Antibody designs against a DUF2384 domain-containing protein

The target was a DUF2384 domain-containing protein from Pseudomonadota.

Target sequence: MLLMMQFDELGYLRSRVEARCASLGIGEERTDAMLDAGFGTSAKATETRLRIVDEMLMLVTDVFGVGRGADWLRHHGETFGGATPLDLATGGLSGVRRVRDHLRILHDVLAD

Starting antibody Fv, numbered sequentially along each chain: VH: EVQLVQSGAEVKKPGESLKISCKASGYTFTFSQMGWVRQMPGKGLEWMGIIVPYYSVTRYSPSFQGQVTISADKSISTAYLQWSSLKASDTAMYYCARGHDTTFYLAYWGQGTLVTVSS VL: DIQMTQSPSSLSASVGDRVTITCQASQDIIDDLNWYQQKPGKAPKLLIYDDNILETGVPSRFSGSGSGTDFTLTISSLQPEDIATYYCQQSYGYSGSTFGQGTKVEIK

Predicted starting complex, target first:
Amino acid sequence: MLLMMQFDELGYLRSRVEARCASLGIGEERTDAMLDAGFGTSAKATETRLRIVDEMLMLVTDVFGVGRGADWLRHHGETFGGATPLDLATGGLSGVRRVRDHLRILHDVLAD
Amino acid sequence: EVQLVQSGAEVKKPGESLKISCKASGYTFTFSQMGWVRQMPGKGLEWMGIIVPYYSVTRYSPSFQGQVTISADKSISTAYLQWSSLKASDTAMYYCARGHDTTFYLAYWGQGTLVTVSS
Amino acid sequence: DIQMTQSPSSLSASVGDRVTITCQASQDIIDDLNWYQQKPGKAPKLLIYDDNILETGVPSRFSGSGSGTDFTLTISSLQPEDIATYYCQQSYGYSGSTFGQGTKVEIK
Repeated sequence: MLLMMQFDELGYLRSRVEARCASLGIGEERTDAMLDAGFGTSAKATETRLRIVDEMLMLVTDVFGVGRGADWLRHHGETFGGATPLDLATGGLSGVRRVRDHLRILHDVLAD
Repeated sequence: EVQLVQSGAEVKKPGESLKISCKASGYTFTFSQMGWVRQMPGKGLEWMGIIVPYYSVTRYSPSFQGQVTISADKSISTAYLQWSSLKASDTAMYYCARGHDTTFYLAYWGQGTLVTVSS
Repeated sequence: DIQMTQSPSSLSASVGDRVTITCQASQDIIDDLNWYQQKPGKAPKLLIYDDNILETGVPSRFSGSGSGTDFTLTISSLQPEDIATYYCQQSYGYSGSTFGQGTKVEIK
């Protein structure tokens, strides 16, 4: 049977983000906070935030695996001034970018 | 306030070694990246590479891999760009630059170090 | 590596004109596209980061827009002090960032 049902690109991305959050033990409330693009948000800004969160979660899993990734998201370290990566990611777009950018470095370092 | 202060202009001959510096202040040097950018006379900007002192990692643009060495001394918040054997084609302005926190856009720039290599 | 194709290489416009500069990435970079202004004899200055966010102190006549691979810097009303060379830069590859070739903007 040919699958004729299509989801928009935002729907595909959101599904993937929700699934990764669930696998990392992140509840629906915090998942929704990560995806909140703010007041008056355009479709483009919503897509951009969703894509950045999607990349961040992929990198958490790639760098640490699911179990250690879940732990890392909840532990504070020197690089974020005592905040946890999860707290930053749920606090706003700039926080998500900081966590994503840090994970890009870690991913590259570990590929060596 | 964030400041990046570079070492002074250099006039060198081909084959000589050189190490130029970029001293950082006004932020936590250890956790931040530092990039280097070349601009040949009359030409555009070229990204050379990056150092992240906290992880002791350096990465280079393919055009510069093996041509220069990027390093840092965390104890004095200083990054370096170094050549073991300069060429006339190394004549350029060299900038250090970094973003806010761990970001990779270049919000803060040093004043530049002019390196002239000629016989 | 991610190549950045910037156009035009130069342009000449009158004070008050709307100026657009485009930059195309060889792959999708989400919004990791930044714009710089460089005046002769000076270090580059960040204008816009993350596609469309103005750096502090940058006049509101500057704006950025884009869609994954295609990005535009707009100067809504060109001023004499905007004579400079403009560069785009992708920062998607933290270990492999690249600049566009630059656009020289002059007054007619």

All structures and binding changes here were computed, not measured.

With heavy-chain R59N/light-chain S91L, the antibody was predicted to bind far less tightly than the starting design. Arg59 in CDR-H2 had formed salt bridges with target Asp108 and Asp112, which neutral asparagine cannot make, while Ser91 in CDR-L3 had only grazed target Arg104. The variant could not be placed reliably, so its new contacts were unknown.

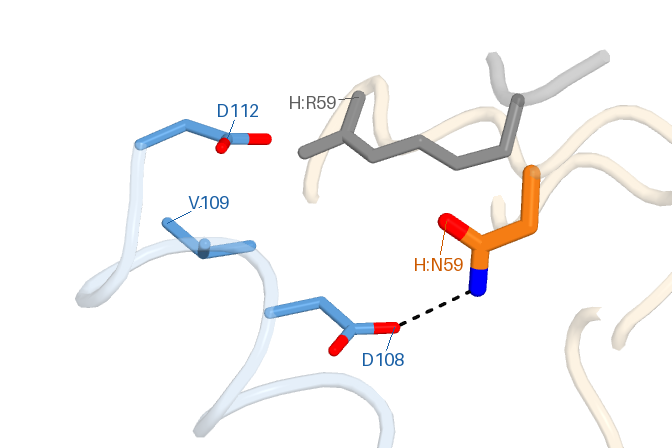
Heavy-chain R59N near target Asp108 and Asp112, with the old side chain gray, the new one orange and target residues blue. These views use one predicted model apiece and draw its polar contacts as dashes; only those that persist from model to model count as bonds in the text.

Heavy-chain S32Y with light-chain D31G/Y92F appeared in the model to impair binding severely. Glycine gave up Asp31's packing on target Thr48 and salt bridge with Arg97. Phe92 kept a backbone hydrogen bond to target Arg104 but no longer packed against it. Heavy-chain position 32 made no steady contact before or after, yet the antibody shifted, and heavy-chain Tyr55 and Arg59 lost contacts.

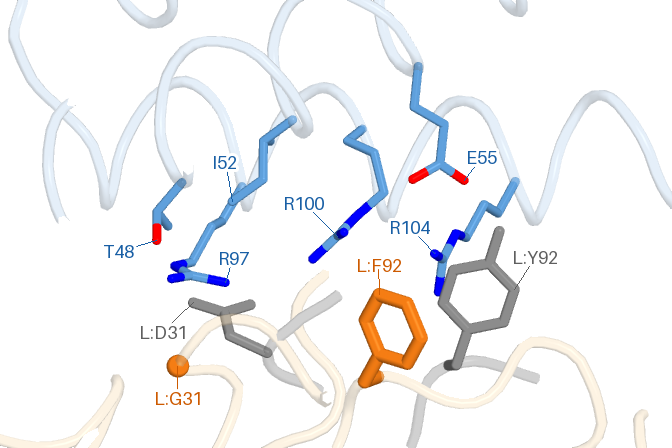
Light-chain D31G/Y92F with target Thr48, Arg97 and Arg104.

The light-chain D28S/S91N replacements sharply reduced predicted affinity. Serine removed the CDR-L1 charge that had paired with target Arg51. That may have mattered, but with no dependable pose, it could not be separated from the change at position 91.

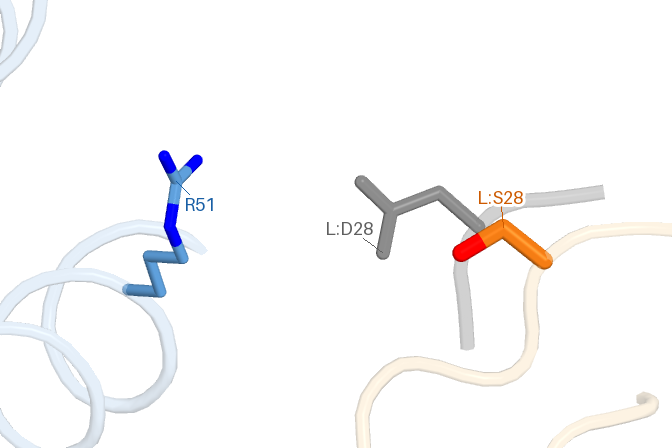
Light-chain D28S beside target Arg51.

The heavy-chain F31R/light-chain I30Q variant showed much weaker computed binding. Phe31 in CDR-H1 had packed against target Glu78, and Ile30 in CDR-L1 against Arg51. Both nonpolar side chains became flexible, polar ones, perhaps less suited to that packing, though the resulting complex was too uncertain to tell.

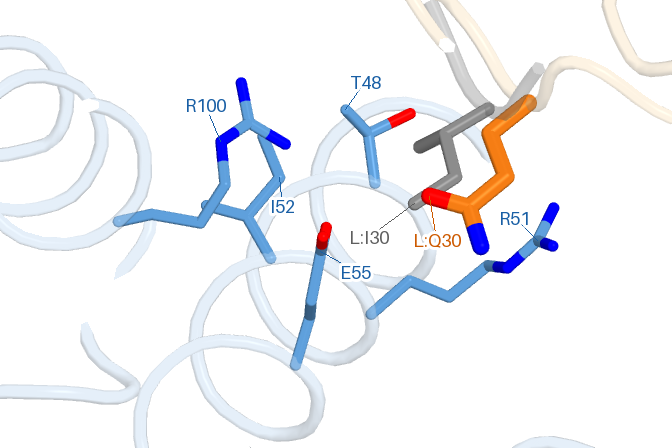
Light-chain I30Q, overlaid on the earlier pose, near target Thr48, Arg51 and Ile52.

With light-chain I30T/S91R, the antibody was expected to bind far less tightly. Threonine offered less nonpolar surface to target Arg51, and the new arginine replaced a serine lying near positively charged target Arg104. Either could have hurt, and again no reliable pose emerged.

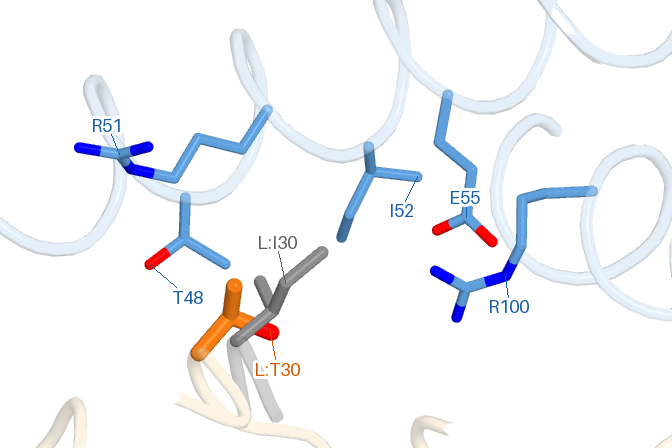
Light-chain I30T near target Thr48, Arg51 and Ile52.

Light-chain S91Q/Y94K was predicted to impair binding. Gln91 gained a backbone hydrogen bond to target Arg104, but neighboring Tyr92 lost its hold on that residue. Tyr94 had packed against target Ile105 and Asp108 and hydrogen-bonded to the latter, whereas lysine found no steady partner. A charge seemed a poor substitute for the ring.

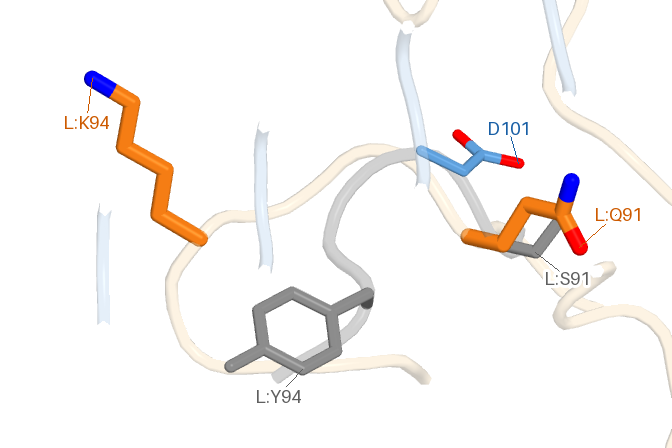
Light-chain S91Q/Y94K near target Asp101, with the old antibody overlaid on the new pose.

The light-chain I30F/D32Y/Y92G replacements greatly reduced modelled affinity. They put a bulky ring at position 30, removed Asp32's salt bridges with target Arg100 and Arg104, and stripped away the ring that had rested on Arg104. Without a trustworthy pose, the loss could not be assigned among them.

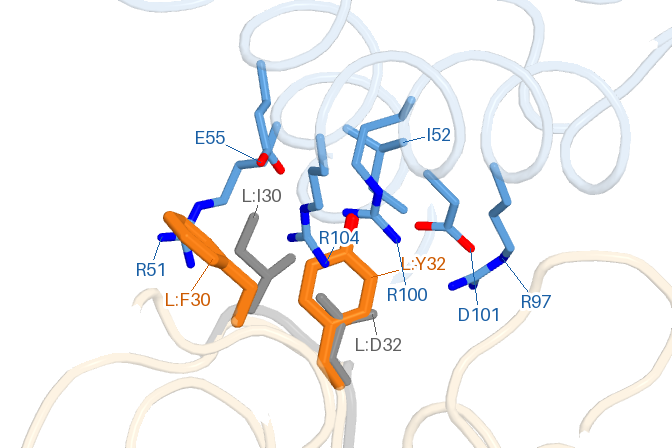
Light-chain I30F/D32Y, overlaid on the earlier pose, near target Arg51, Arg100 and Arg104.

The heavy-chain Y55N/R59L variant showed far weaker predicted binding. Tyr55 in CDR-H2 had covered target His102, Ile105 and Leu106 and hydrogen-bonded to the histidine. Asparagine was probably too small and polar for that patch, and leucine could not replace Arg59's salt bridges. The new contacts were unresolved.

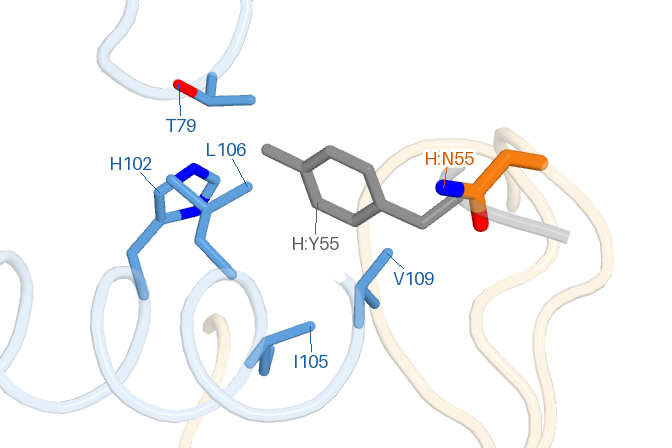
Heavy-chain Y55N, overlaid on the earlier pose, near target His102, Ile105 and Leu106.

With heavy-chain V57Y/T103S, the antibody was predicted to bind more tightly, and this became the best design so far. Val57 in CDR-H2 had packed only against target Val109. Tyrosine also reached Ile105 and Asp108, hydrogen-bonding to the aspartate, while heavy-chain Arg59 lost its salt bridge there. Position 103 in CDR-H3 just brushed target Asp101 before and after. Broader coverage of the helix was the likelier explanation, although neither replacement was tried alone.

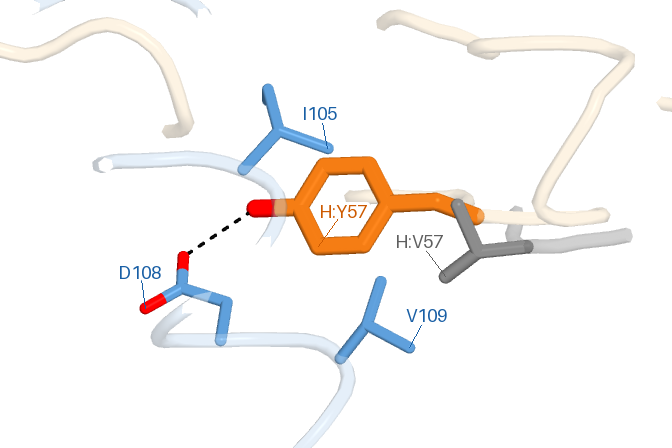
Heavy-chain V57Y with target Ile105, Asp108 and Val109.

On that background, light-chain Y92F/S95R appeared in the model to impair binding. Phe92 preserved the backbone hydrogen bond to target Arg104. Ser95 had lightly touched target Asp108, but arginine formed no lasting contact despite its complementary charge. These small differences did not explain the decline.

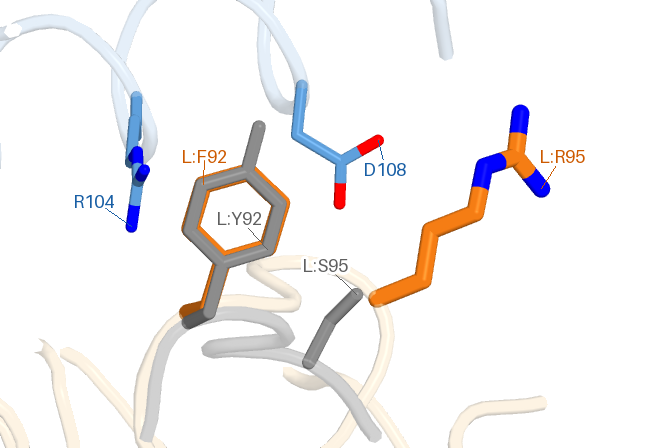
Light-chain Y92F/S95R with target Arg104 and Asp108.

The light-chain D28S/D50P replacements strongly reduced predicted affinity. Ser28 lost the salt bridge with target Arg51, and Pro50 in CDR-L2 still packed against target Arg97 but could not pair with its charge. Removing acids from this basic surface was a plausible cause, and proline may also have strained the loop.

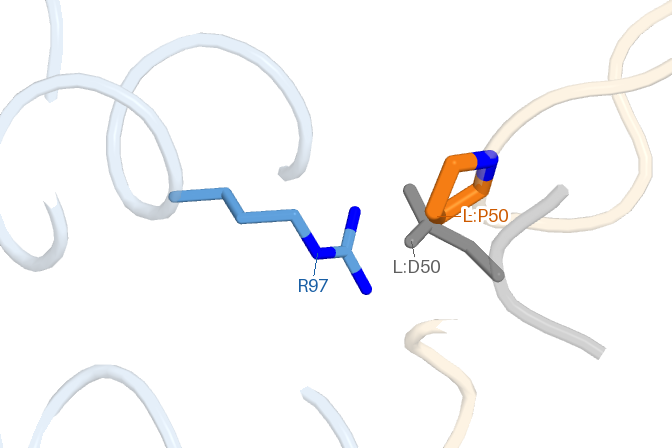
Light-chain D50P beside target Arg97.

The light-chain I30L/Y92F variant showed improved computed binding and became the best design so far. Where isoleucine had packed only on target Arg51, leucine also reached Thr48 and Ile52, and its backbone hydrogen-bonded to Arg97. Phe92 kept its backbone bond to target Arg104. Nearby salt bridges rearranged, with light-chain Asp28 now meeting target Lys44 and light-chain Asp32 gaining Arg97. Leucine's shape may have fitted better, though it was never tested by itself.

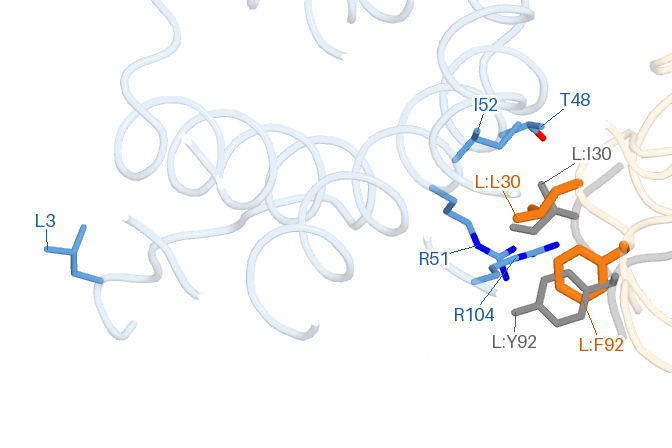
Light-chain I30L/Y92F with target Thr48, Arg51, Ile52 and Arg104.

With heavy-chain F104I and light-chain D28Y/Y94K, the antibody was expected to bind much less tightly. Phe104 in CDR-H3 had packed against target Asp101 and Ile105, whereas isoleucine hardly reached Asp101. Tyr28 lost the salt bridge with target Lys44. Lys94 paired with target Glu55 and still leaned on Arg104, but left Ile105 and Asp108. The new charge pair apparently could not offset those losses.

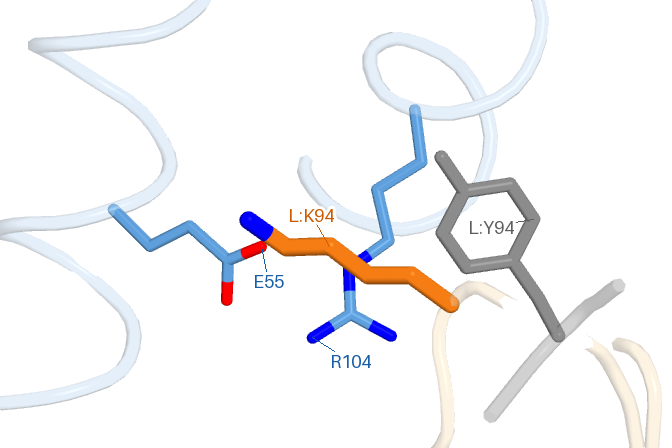
Light-chain Y94K with target Glu55 and Arg104, the old antibody overlaid on the new pose.

Heavy-chain H100R with light-chain D31G/G93D was predicted to improve binding, making this the best design so far. Arg100 in CDR-H3 lost histidine's faint contact with target Arg98, Gly31 gave up packing on target Thr48, and position 93 in CDR-L3 still had no steady partner. The replaced residues' contacts did not explain the gain. It may have been indirect, since heavy-chain Phe29 and Phe31 now packed on target Thr79, with Phe31 also reaching His102.

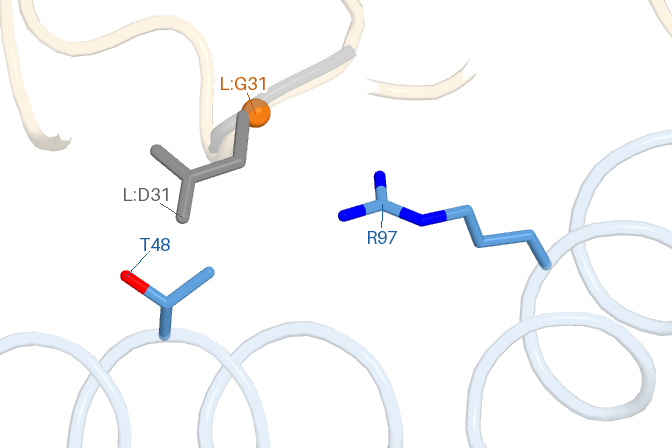
Light-chain D31G with target Thr48 and Arg97.

The heavy-chain T102E/light-chain Y94D replacements greatly reduced modelled affinity. Thr102 in CDR-H3 had hydrogen-bonded to the backbone of target Arg98 and packed on His102. Glutamate traded that bond for one to His102 and added packing on Thr79. Asp94 still touched target Arg104 but lost Ile105 and Asp108. Both new acids may have been unwelcome near the target's own Asp101 and Asp108.

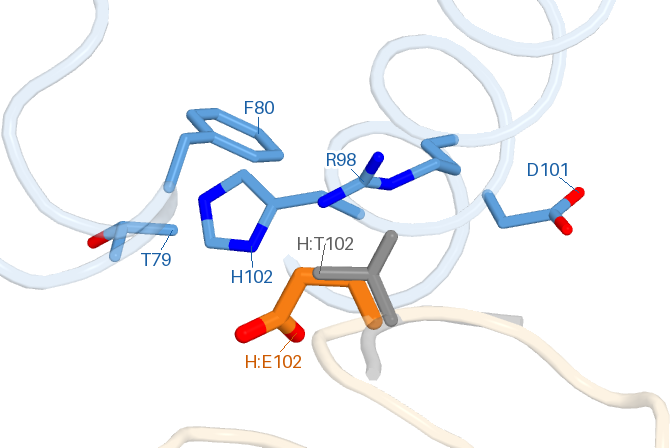
Heavy-chain T102E with target Thr79, Arg98, Asp101 and His102.

The heavy-chain F31W/S103D variant showed reduced predicted binding. Tryptophan kept the packing on target Thr79 but, despite its size, lost His102. Ser103 had by now packed on target Arg98, whereas aspartate sat close to target Asp101, where the like charges probably repelled.

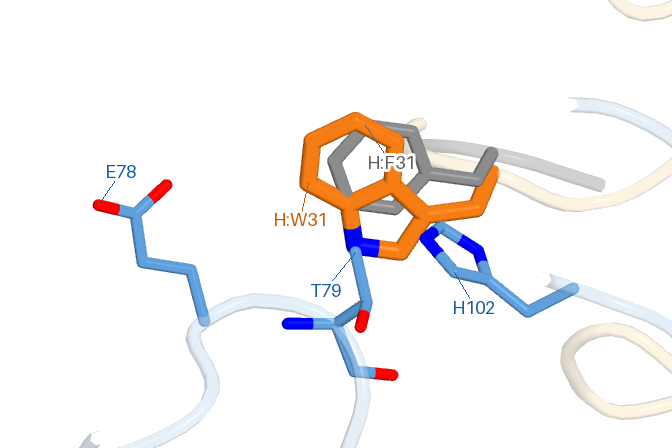
Heavy-chain F31W with target Glu78, Thr79 and His102.

With heavy-chain Y55F/D101Y and light-chain D50Y, the antibody was predicted to bind far less tightly. Phe55 held on to target Ile105, Leu106 and Val109 but lost His102. Heavy-chain Tyr101 packed on target Arg98 as aspartate had. Tyr50 stayed against target Arg97 and hydrogen-bonded to target Asp101, but Asp50's salt bridge, by then with Arg98, was gone. Rings seemed unable to replace acids beside these arginines.

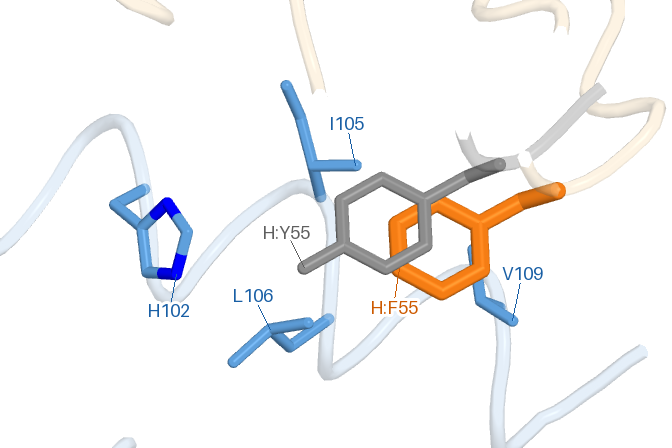
Heavy-chain Y55F with target His102, Ile105, Leu106 and Val109.

Light-chain L30N/Y94G appeared in the model to impair binding. Asn30 retained target Ile52 and the backbone bond to Arg97, but lost Thr48 and Arg51. Gly94 merely skimmed target Arg104, giving up tyrosine's packing and its hydrogen bond to Asp108. Both replacements removed nonpolar surface, the likely cost.

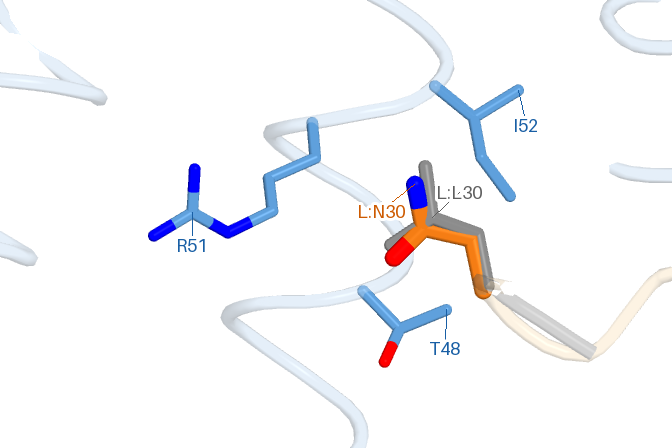
Light-chain L30N with target Thr48, Arg51 and Ile52.

The best design overall carried heavy-chain V57Y/H100R/T103S and light-chain I30L/D31G/Y92F/G93D. It had a confidently modelled interface and was predicted to bind far better than the starting antibody.

Final sequence: VH: EVQLVQSGAEVKKPGESLKISCKASGYTFTFSQMGWVRQMPGKGLEWMGIIVPYYSYTRYSPSFQGQVTISADKSISTAYLQWSSLKASDTAMYYCARGRDTSFYLAYWGQGTLVTVSS VL: DIQMTQSPSSLSASVGDRVTITCQASQDILGDLNWYQQKPGKAPKLLIYDDNILETGVPSRFSGSGSGTDFTLTISSLQPEDIATYYCQQSFDYSGSTFGQGTKVEIK

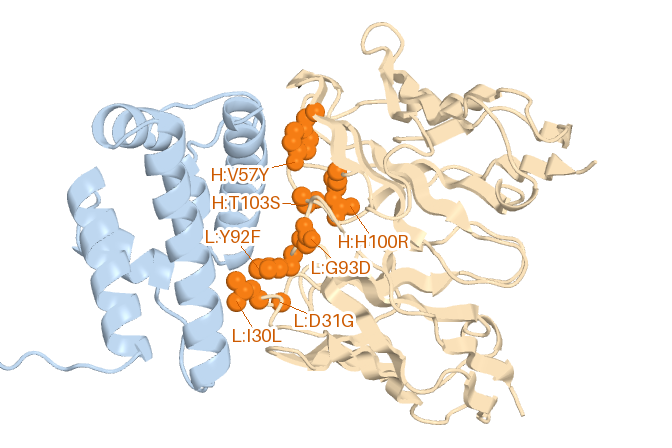
The final complex, with the target pale blue, the antibody pale orange and side chains that differ from the start as orange spheres.

The predictions favored aromatic coverage of the target helix from Asp101 to Val109, supplied by heavy-chain Tyr55, Tyr57 and Phe104 and light-chain Tyr94. All lay against target Ile105, and Tyr57 and Tyr94 also hydrogen-bonded to Asp108. Heavy-chain Phe31 covered target Thr79 and His102, while light-chain Leu30 suited the patch formed by Thr48, Arg51 and Ile52.

Around that packing, the predictions favored complementary charge: light-chain Asp28, Asp32 and Asp50 facing target Lys44, Arg97, Arg98 and Arg100, and heavy-chain Arg59 facing Asp112. Small, neutral residues at heavy-chain positions 102 and 103 fitted beside target Arg98.

Because replacements always came in groups, the warnings apply to combinations. The predictions disfavored designs that removed those charges, replaced light-chain Tyr94, enlarged light-chain Ser91, put a polar or aromatic residue at light-chain position 30, or added an acid at heavy-chain position 102 or 103, near target Asp101.